The target is the serine/threonine-protein kinase pkn1 from Betaproteobacteria, possibly just one domain of it: MSAVFDLADWQRRGPDPFPPLWASAWGDDRYGVWADLRVATEVQRLRWIEPGTFLMGDESQPERQVPTTIASGFWLADSACTQALWQAVMGSNPSHFSERNSKQPGSPQHPVEQVSWNDVVLPPEGFLVRLQAFTAGAVAGLPSEAEWEYACRAGTQTAYSFGDTVTGEEVNYWSDKGARMMTVAVRSLLANPWGLYEMHGNVWEWCADASGGGGGVAGRALRGGSWTYDARSARSAYRLAYAPVHAFQLDGFRFALRSTSPAGATEWPAPRSGVALAAGRGQG

The starting design is a 68-residue minibinder: MTKEDKKERMLDSLDARLAEAQYYKENNLEYYPPASVEEVKEAIEEVKKGEPGDIDKLYKIVDKVPSR

Predicted structure:
């Protein structure tokens, strides 16, 4: 029996339009649908995250988990934003673990860090504001906490997408037997089931949500843990919040793209993979 | 990497944690913080006093700083 493409299912859960207007390349692999965003010579792969429902919250206390619906699919960067991509958009590199660090050098493919929520989000100079010039047909933003946890779990209900425990080989966190004591380059460690890298550990990742804080200062959510935090902080459900001006070598982010096109914009059958023919679609 | 380099990296890690804790304290962020300013400062003092030759001892000092 031959497999039959289910157009109605794709229209409910697949990306629309596909390929997205901003995509320089697109395809489908064992992790699912992907599309690439090009900024000058830098390429960020994004994964299509299908709409769905999941149990949000600490899985060790299932009575406190909340059924949570991600009503619309979205594109999520498959890694934290790199120093190279940040530099291509912003013109500078704020990171501690850069090539210029003579004691603990990183590479341009290490996550950008020492970036605040404000540096990422706020007009007129924020990274996402400037990135918008390259994202035709979509709005760039941070994931919500719910979207972040949904993607991090990638369909799992365990403490980590890898199971109920992790080792330093899977996650860059503070361990008692040889912590790396710095970040690793993105996509260095095992991806989760949806092809998303280092959502556990490496750098804390800013989310869009405001979170309560003492002293009348609203924090912004951070997820995923970091290279100096223990494994418990790297659990899918673990939540932290900092003031939006906080910018330390522990904090990075990954961005999301959401379509602004009307529903049904895709002309079917769409090419399942490809490369955009026109150069200079974004600023280069 | 030498044991002296590892000690220096430990101190850099703790300095990052100290800046975090100081920010929480200065802004009266009283939700459940990972480590207090006092806890991190104590760990820094203990690591500074320790010998790089006793690197396992230094790891245990840093490991005591709460992450959660």
């Amino acid at each position: 029996m031959s497999a039959v493409f289910d157009l109605a299912d794709w229209q409910r859960r697949g990306p629309d339009p596909f390929p997205p207007l901003w995509a320089s390349a697109w395809g489908d692999d064992r992790y699912g649908v992907w599309a690439d965003l090009r900024v000058a010579t830098e390429v960020q792969r994004l994964r299509w995250i299908e709409p769905g429902t999941f149990l949000m919250g600490d899985e060790s206390q299932p009575e406190r988990q909340v059924p949570t619906t991600i009503a619309s699919g979205f594109w999520l960067a498959d890694s934290a934003c790199t120093q190279a991509l940040w530099q291509a958009v912003m013109g500078s590199n704020p990171s501690h673990f850069s090539e210029r660090n003579s004691k603990q050098p990183g590479s341009p493919q290490h996550p950008v860090e020492q970036v605040s929520w404000n540096d990422v989000v706020l007009p007129p100079e924020g990274f996402l504001v400037r990135l918008q010039a390259f994202t035709a047909g979509a709005v760039a933003g941070l994931p919500s906490e719910a979207e972040w946890e949904y993607a991090c779990r990638a369909g799992t209900q365990t403490a980590y997408s890898f199971g109920d425990t992790v080792t330093g080989e899977e996650v860059n966190y503070w361990s008692d037997k040889g912590a790396r004591m710095m970040t690793v380059a993105v996509r260095s460690l095992l991806a989760n089931p949806w092809g998303l890298y280092e959502m556990h550990g490496n750098v804390w990742e800013w989310c869009a949500d405001a979170s309560g804080g003492g002293g009348g200062v609203a924090g912004r959510a951070l997820r995923g843990g970091s290279w100096t935090y223990d494994a418990r902080s790297a659990r899918s459900a673990y939540r932290l919040a900092y003031a939006p001006v906080h910018a330390f070598q522990l904090d990075g982010f990954r961005f999301a793209l959401r379509s602004t096109s009307p529903a049904g914009a895709t002309e079917w059958p769409a090419p399942r993979s490809g490369v955009a023919l026109a150069a200079g679609r974004g600023q280069g | 990497m030498t044991k002296e380099d590892k000690k220096e990296r430990m101190l850099d890690s703790l300095d990052a944690r100290l800046a975090e804790a100081q920010y929480y304290k200065e802004n009266n962020l009283e939700y459940y913080p990972p480590a207090s300013v006092e806890e991190v400062k104590e760990a820094i003092e203990e690591v500074k006093k320790g010998e790089p030759g006793d690197i396992d001892k230094l790891y245990k000092i840093v490991d005591k700083v709460p992450s959660r």

The site on the target is built mostly from loops. It is rich in aromatic residues, including Trp174, Trp227, Tyr229, Tyr238 and Tyr242, mixed with charged ones such as Lys103, Asp176, Lys177 and Asp230. All structures and binding changes here are computed by a model, not measured. The starting design has no reliably predicted position on the target, and it is the running best until a substitution beats it.

Round 1 puts glutamate in place of Pro33, in a binder loop, and the binder is predicted to stick about as well as the running best. Neither version settles into a clear pose, so there are no contacts to compare. Proline stays.

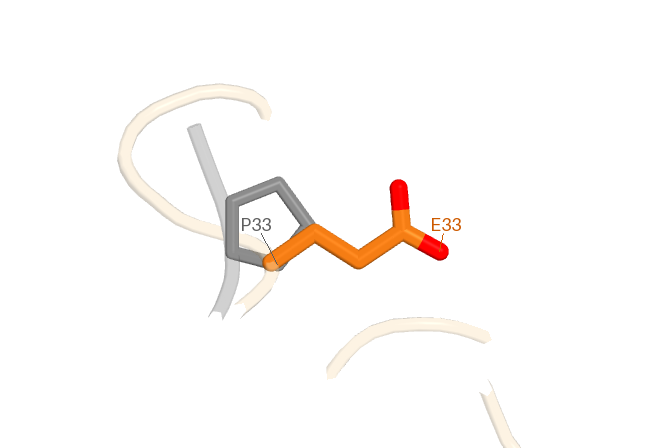
Glutamate in place of Pro33, with the old side chain gray and the new one orange; target residues, blue in these close-ups, are too distant to appear here. In every panel, a dashed line is a polar contact in that particular model; the description keeps to bonds found in a majority of the models.

Carrying phenylalanine in place of Pro34, the next loop residue, the binder improves on the running best in predicted binding. Where there was no dependable pose, the new ring now rests against the target's Tyr229, Ser233, Tyr238 and Leu240. This largely aromatic and hydrophobic patch probably gives the ring a place to anchor. Phe34 is carried forward.

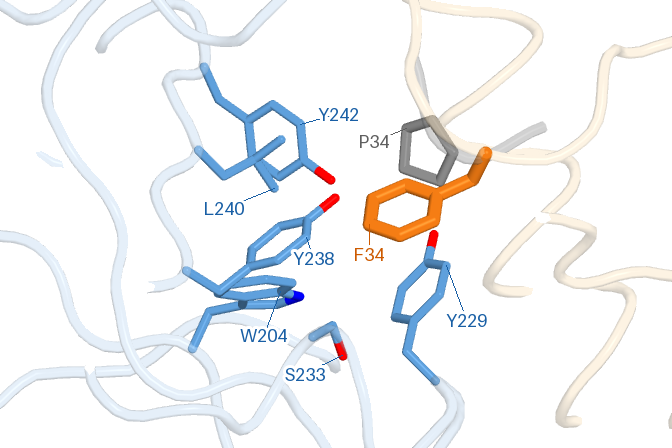
Phenylalanine in place of Pro34, with target residues including Tyr229, Ser233, Tyr238 and Leu240.

With asparagine in place of Tyr59, in the binder's third helix, predicted affinity falls below that of the running best. The tyrosine lies against the target's Trp174, Asp176 and Lys177, while the variant cannot be placed with confidence. A short amide likely cannot cover the same surface, and tyrosine is kept.

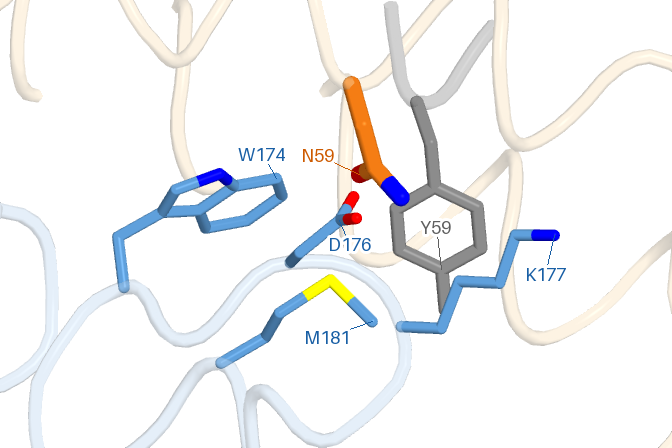
Asparagine in place of Tyr59, overlaid on the earlier pose, with the target's Trp174, Asp176, Lys177 and Met181.

Round 4 assesses leucine in place of Asp63, on the same helix, and modelled binding is weaker than that of the running best. The aspartate sits near a like charge, the target's Asp176, but also hydrogen-bonds to its Trp174. Leucine removes both the charge and the ability to make that bond, and the pose becomes uncertain. The bond may be worth more than the repulsion costs, and Asp63 stays.

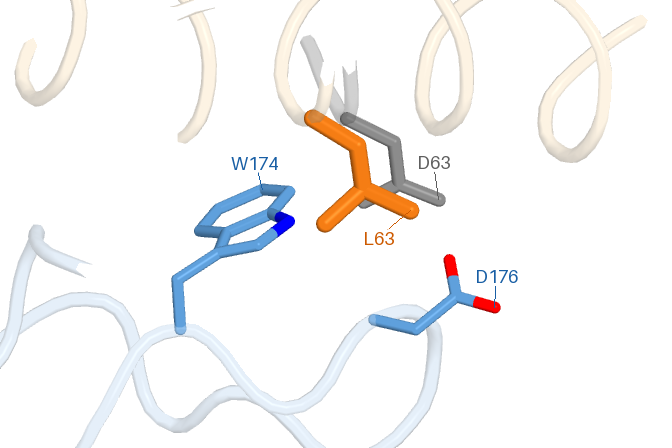
Leucine in place of Asp63, overlaid on the earlier pose, with the target's Trp174 and Asp176.

The binder bearing tryptophan in place of Val62, also in the third helix, is expected to stick less well than the running best. Valine fits against the target's Trp174, whereas the variant has no trustworthy pose. The much larger side chain may crowd that junction, and valine is retained.

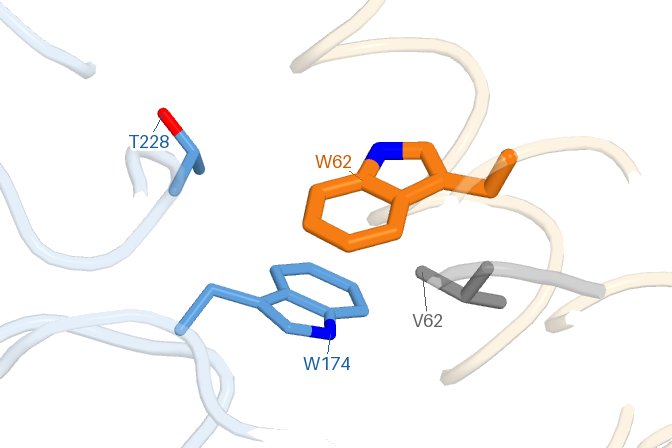
Tryptophan in place of Val62, with the target's Trp174 and Thr228.

Carrying histidine in place of Arg9, in the first helix, the binder has poorer computed binding than the running best. Arginine lies along the target's Gln104 and Met181 and hydrogen-bonds to the backbone of its Arg180. With histidine the placement is unreliable, perhaps because the shorter side chain cannot span those partners. Arg9 remains.

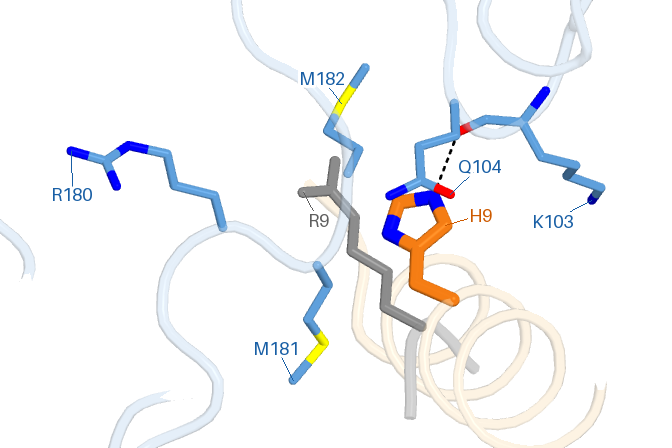
Histidine in place of Arg9, with target residues including Gln104, Arg180 and Met181.

Aspartate in place of Pro66, in the third helix, costs predicted affinity relative to the running best. Proline has no consistent target contact and the variant has no clear pose, so contacts do not explain the result. One possibility is that a negative charge is unwelcome near the target's Asp230. The substitution is dropped.

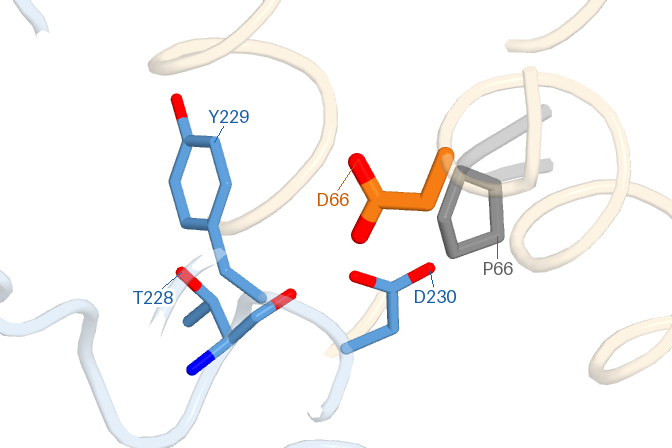
Aspartate in place of Pro66, with the target's Thr228, Tyr229 and Asp230.

Round 8 tests isoleucine in place of Asp63, and predicted binding is weaker than that of the running best. Like leucine, isoleucine cannot hydrogen-bond to the target's Trp174, and it too leaves the pose unresolved. Two hydrophobic replacements now suggest that the polar group matters here, and aspartate is kept.

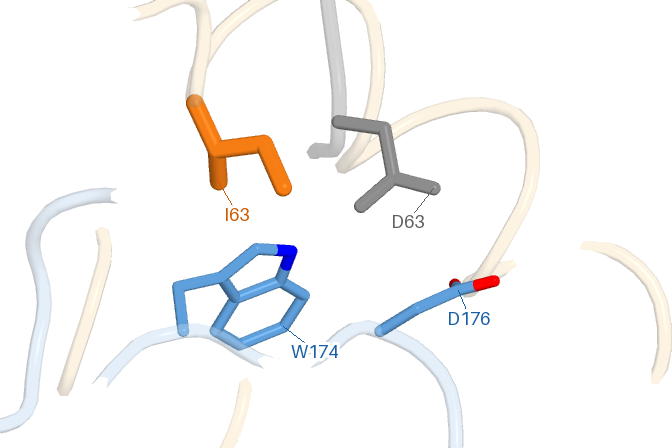
Isoleucine in place of Asp63, overlaid on the earlier pose, with the target's Trp174 and Asp176.

The binder bearing glutamine in place of Leu29, in a loop, is predicted to stick better than the running best. Either side chain only grazes the target's Val217. Elsewhere, binder Arg9 loses its hydrogen bond to the backbone of target Arg180, and binder Ala16 parts from target Leu250. These contacts do not account for the gain, though a polar residue may suit a position so little buried by the target. Gln29 joins Phe34 in the running best.

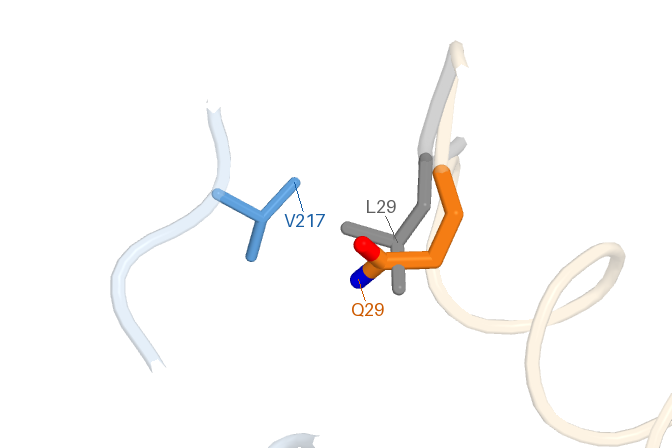
Glutamine in place of Leu29, with the target's Val217.

Carrying leucine in place of Pro66, the binder is greatly improved over the running best in modelled binding. Proline has no steady partner, but leucine nestles against the target's Trp174. Binder Asp63 also gains packing against that tryptophan, binder Phe34 gains contact with target Tyr238, and binder Asp12 forms a hydrogen bond to target His96. Since aspartate here did worse, simply removing proline seems insufficient; a helix-friendly hydrophobic side chain against the ring is the likelier explanation. Leu66 is carried forward.

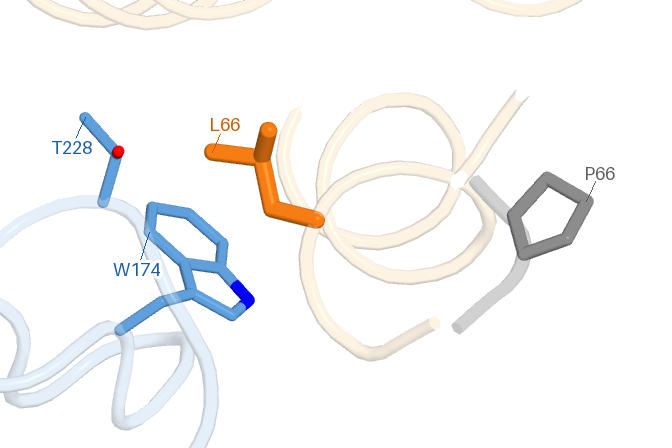
Leucine in place of Pro66, with the old binder overlaid on the new pose beside the target's Trp174 and Thr228.

With asparagine in place of Asp12, in the first helix, predicted affinity stays about level with the running best. The hydrogen bond to the target's His96 gives way to bonds with its Gln104 and Gln249, and the backbone of binder Arg68 gains one to target Arg232. This looks like an even trade, and Asp12 stays.

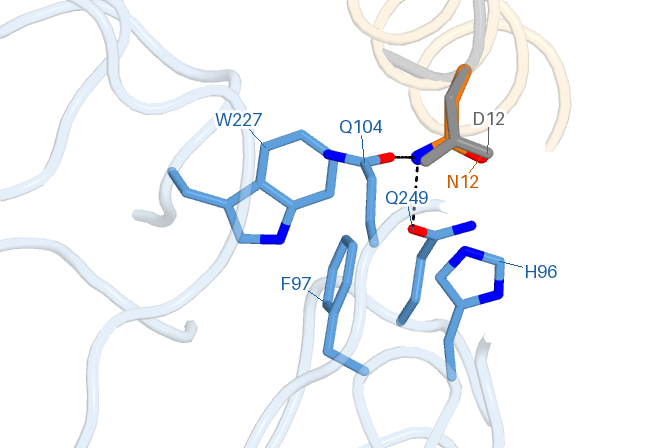
Asparagine in place of Asp12, with target residues including His96, Gln104 and Gln249.

Round 12 examines tyrosine in place of Met10, also in the first helix, and computed binding is roughly on par with the running best. Methionine just brushes the target's Met181, while tyrosine presses against both it and Trp174. Binder Lys6 also gains contact with Met181 and a hydrogen bond to the backbone of target Lys177, and binder Asp63 escapes the nearby charge of target Asp176. However, binder Asp12 loses its bond to target His96, and binder Ser13 leaves target Trp227. Gains and losses appear to cancel, and methionine is retained.

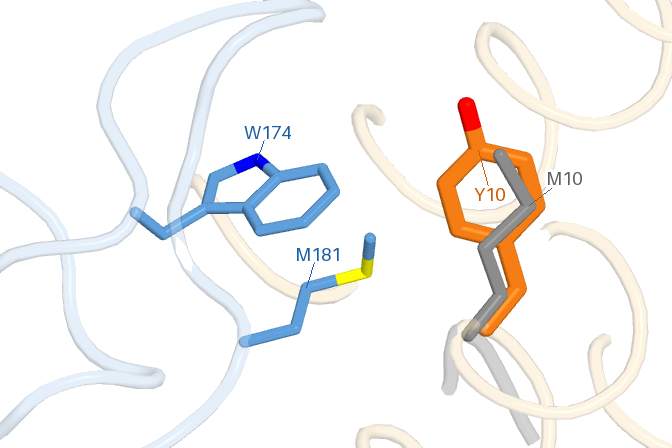
Tyrosine in place of Met10, with the target's Trp174 and Met181.

The binder bearing phenylalanine in place of Ser67, in the third helix, is expected to stick far worse than the running best. Serine's backbone hydrogen-bonds to the target's Arg232; phenylalanine instead leans on its Trp174 and Asp230. Meanwhile, the binder's Ala16, Arg17 and Asp63 lose their packing against the target's Trp227, Thr228 and Trp174, respectively. The bulky ring may shift both helices out of their fit, and serine stays.

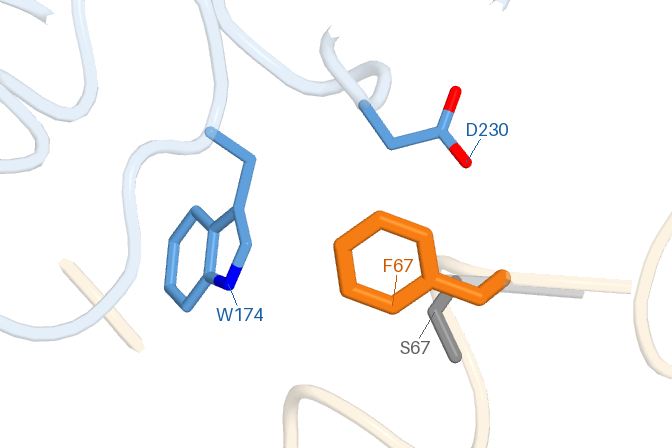
Phenylalanine in place of Ser67, with the old binder overlaid on the new pose beside the target's Trp174 and Asp230.

Carrying serine in place of Asp12, the binder is essentially unchanged from the running best in predicted binding. Serine hydrogen-bonds to the target's Gln104 instead of its His96. As with asparagine, a small polar side chain seems able to find an alternative partner. Aspartate is kept.

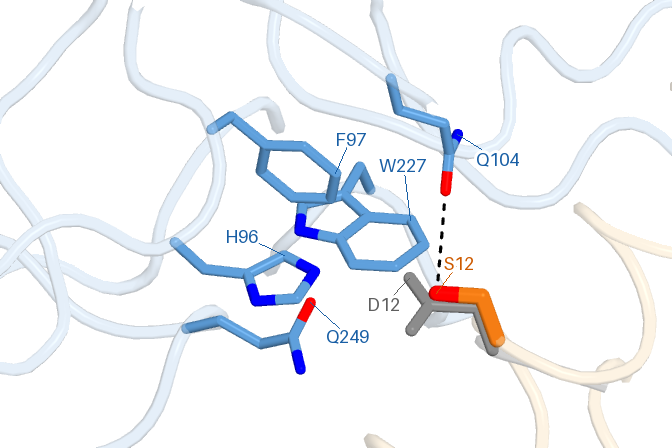
Serine in place of Asp12, with target residues including His96, Gln104 and Gln249.

With alanine in place of Ser13, in the first helix, modelled affinity drops below that of the running best. Both side chains touch the target's Trp227. Binder Met10 gains packing against target Met181, and binder Tyr59 gains hydrogen bonds to the target backbone at Ser175 and Lys177. But the binder's Ala16 and Asp63 lose their packing against the target's Trp227 and Trp174, respectively. The fit against these tryptophans may matter more than the added contacts, and Ser13 remains.

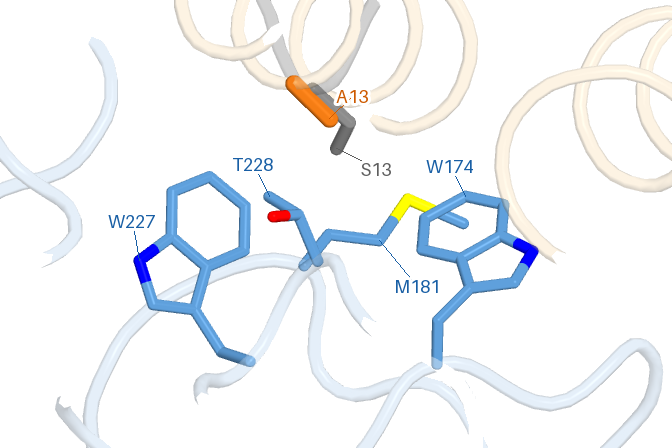
Alanine in place of Ser13, with the target's Trp174, Met181, Trp227 and Thr228.

The overall best design comes from round 10 and combines Gln29, Phe34 and Leu66. It has a confidently modelled interface and is predicted to bind far better than the start.

Its sequence is: MTKEDKKERMLDSLDARLAEAQYYKENNQEYYPFASVEEVKEAIEEVKKGEPGDIDKLYKIVDKVLSR

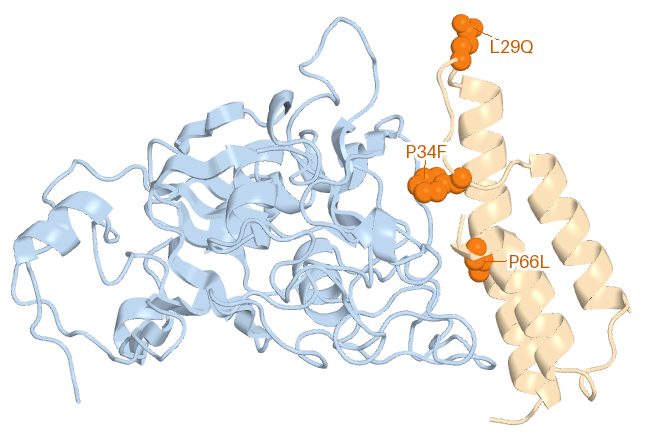
The whole final complex, with the target pale blue, the binder pale orange and the side chains that differ from the start as orange spheres.

Against this target, the predictions favor two hydrophobic anchors: an aromatic ring at binder position 34 for the target's Tyr229, Tyr238 and Leu240, and leucine at 66 for its Trp174. Around that tryptophan, they also favor the binder's broad Tyr59, compact Val62 and hydrogen-bonding Asp63. In the first helix, they prefer the long Arg9 to histidine and Ser13 to alanine, while position 12 accepts several small polar residues and position 10 tolerates tyrosine. Glutamine is preferred to leucine at 29, for unclear reasons.

Other contacts in the modelled interface are untested. These include salt bridges from the binder's Glu8 and Asp56 to the target's Lys103 and Lys177, respectively, and the binder's Arg17, Glu20, Tyr23 and Tyr24 meeting the target's aromatic surface.

The predictions argue against extra bulk at binder positions 62 and 67, aspartate at 66, and hydrophobic replacements at 63. More broadly, they disfavor new contacts that come at the cost of the existing fit against the target's Trp174 and Trp227.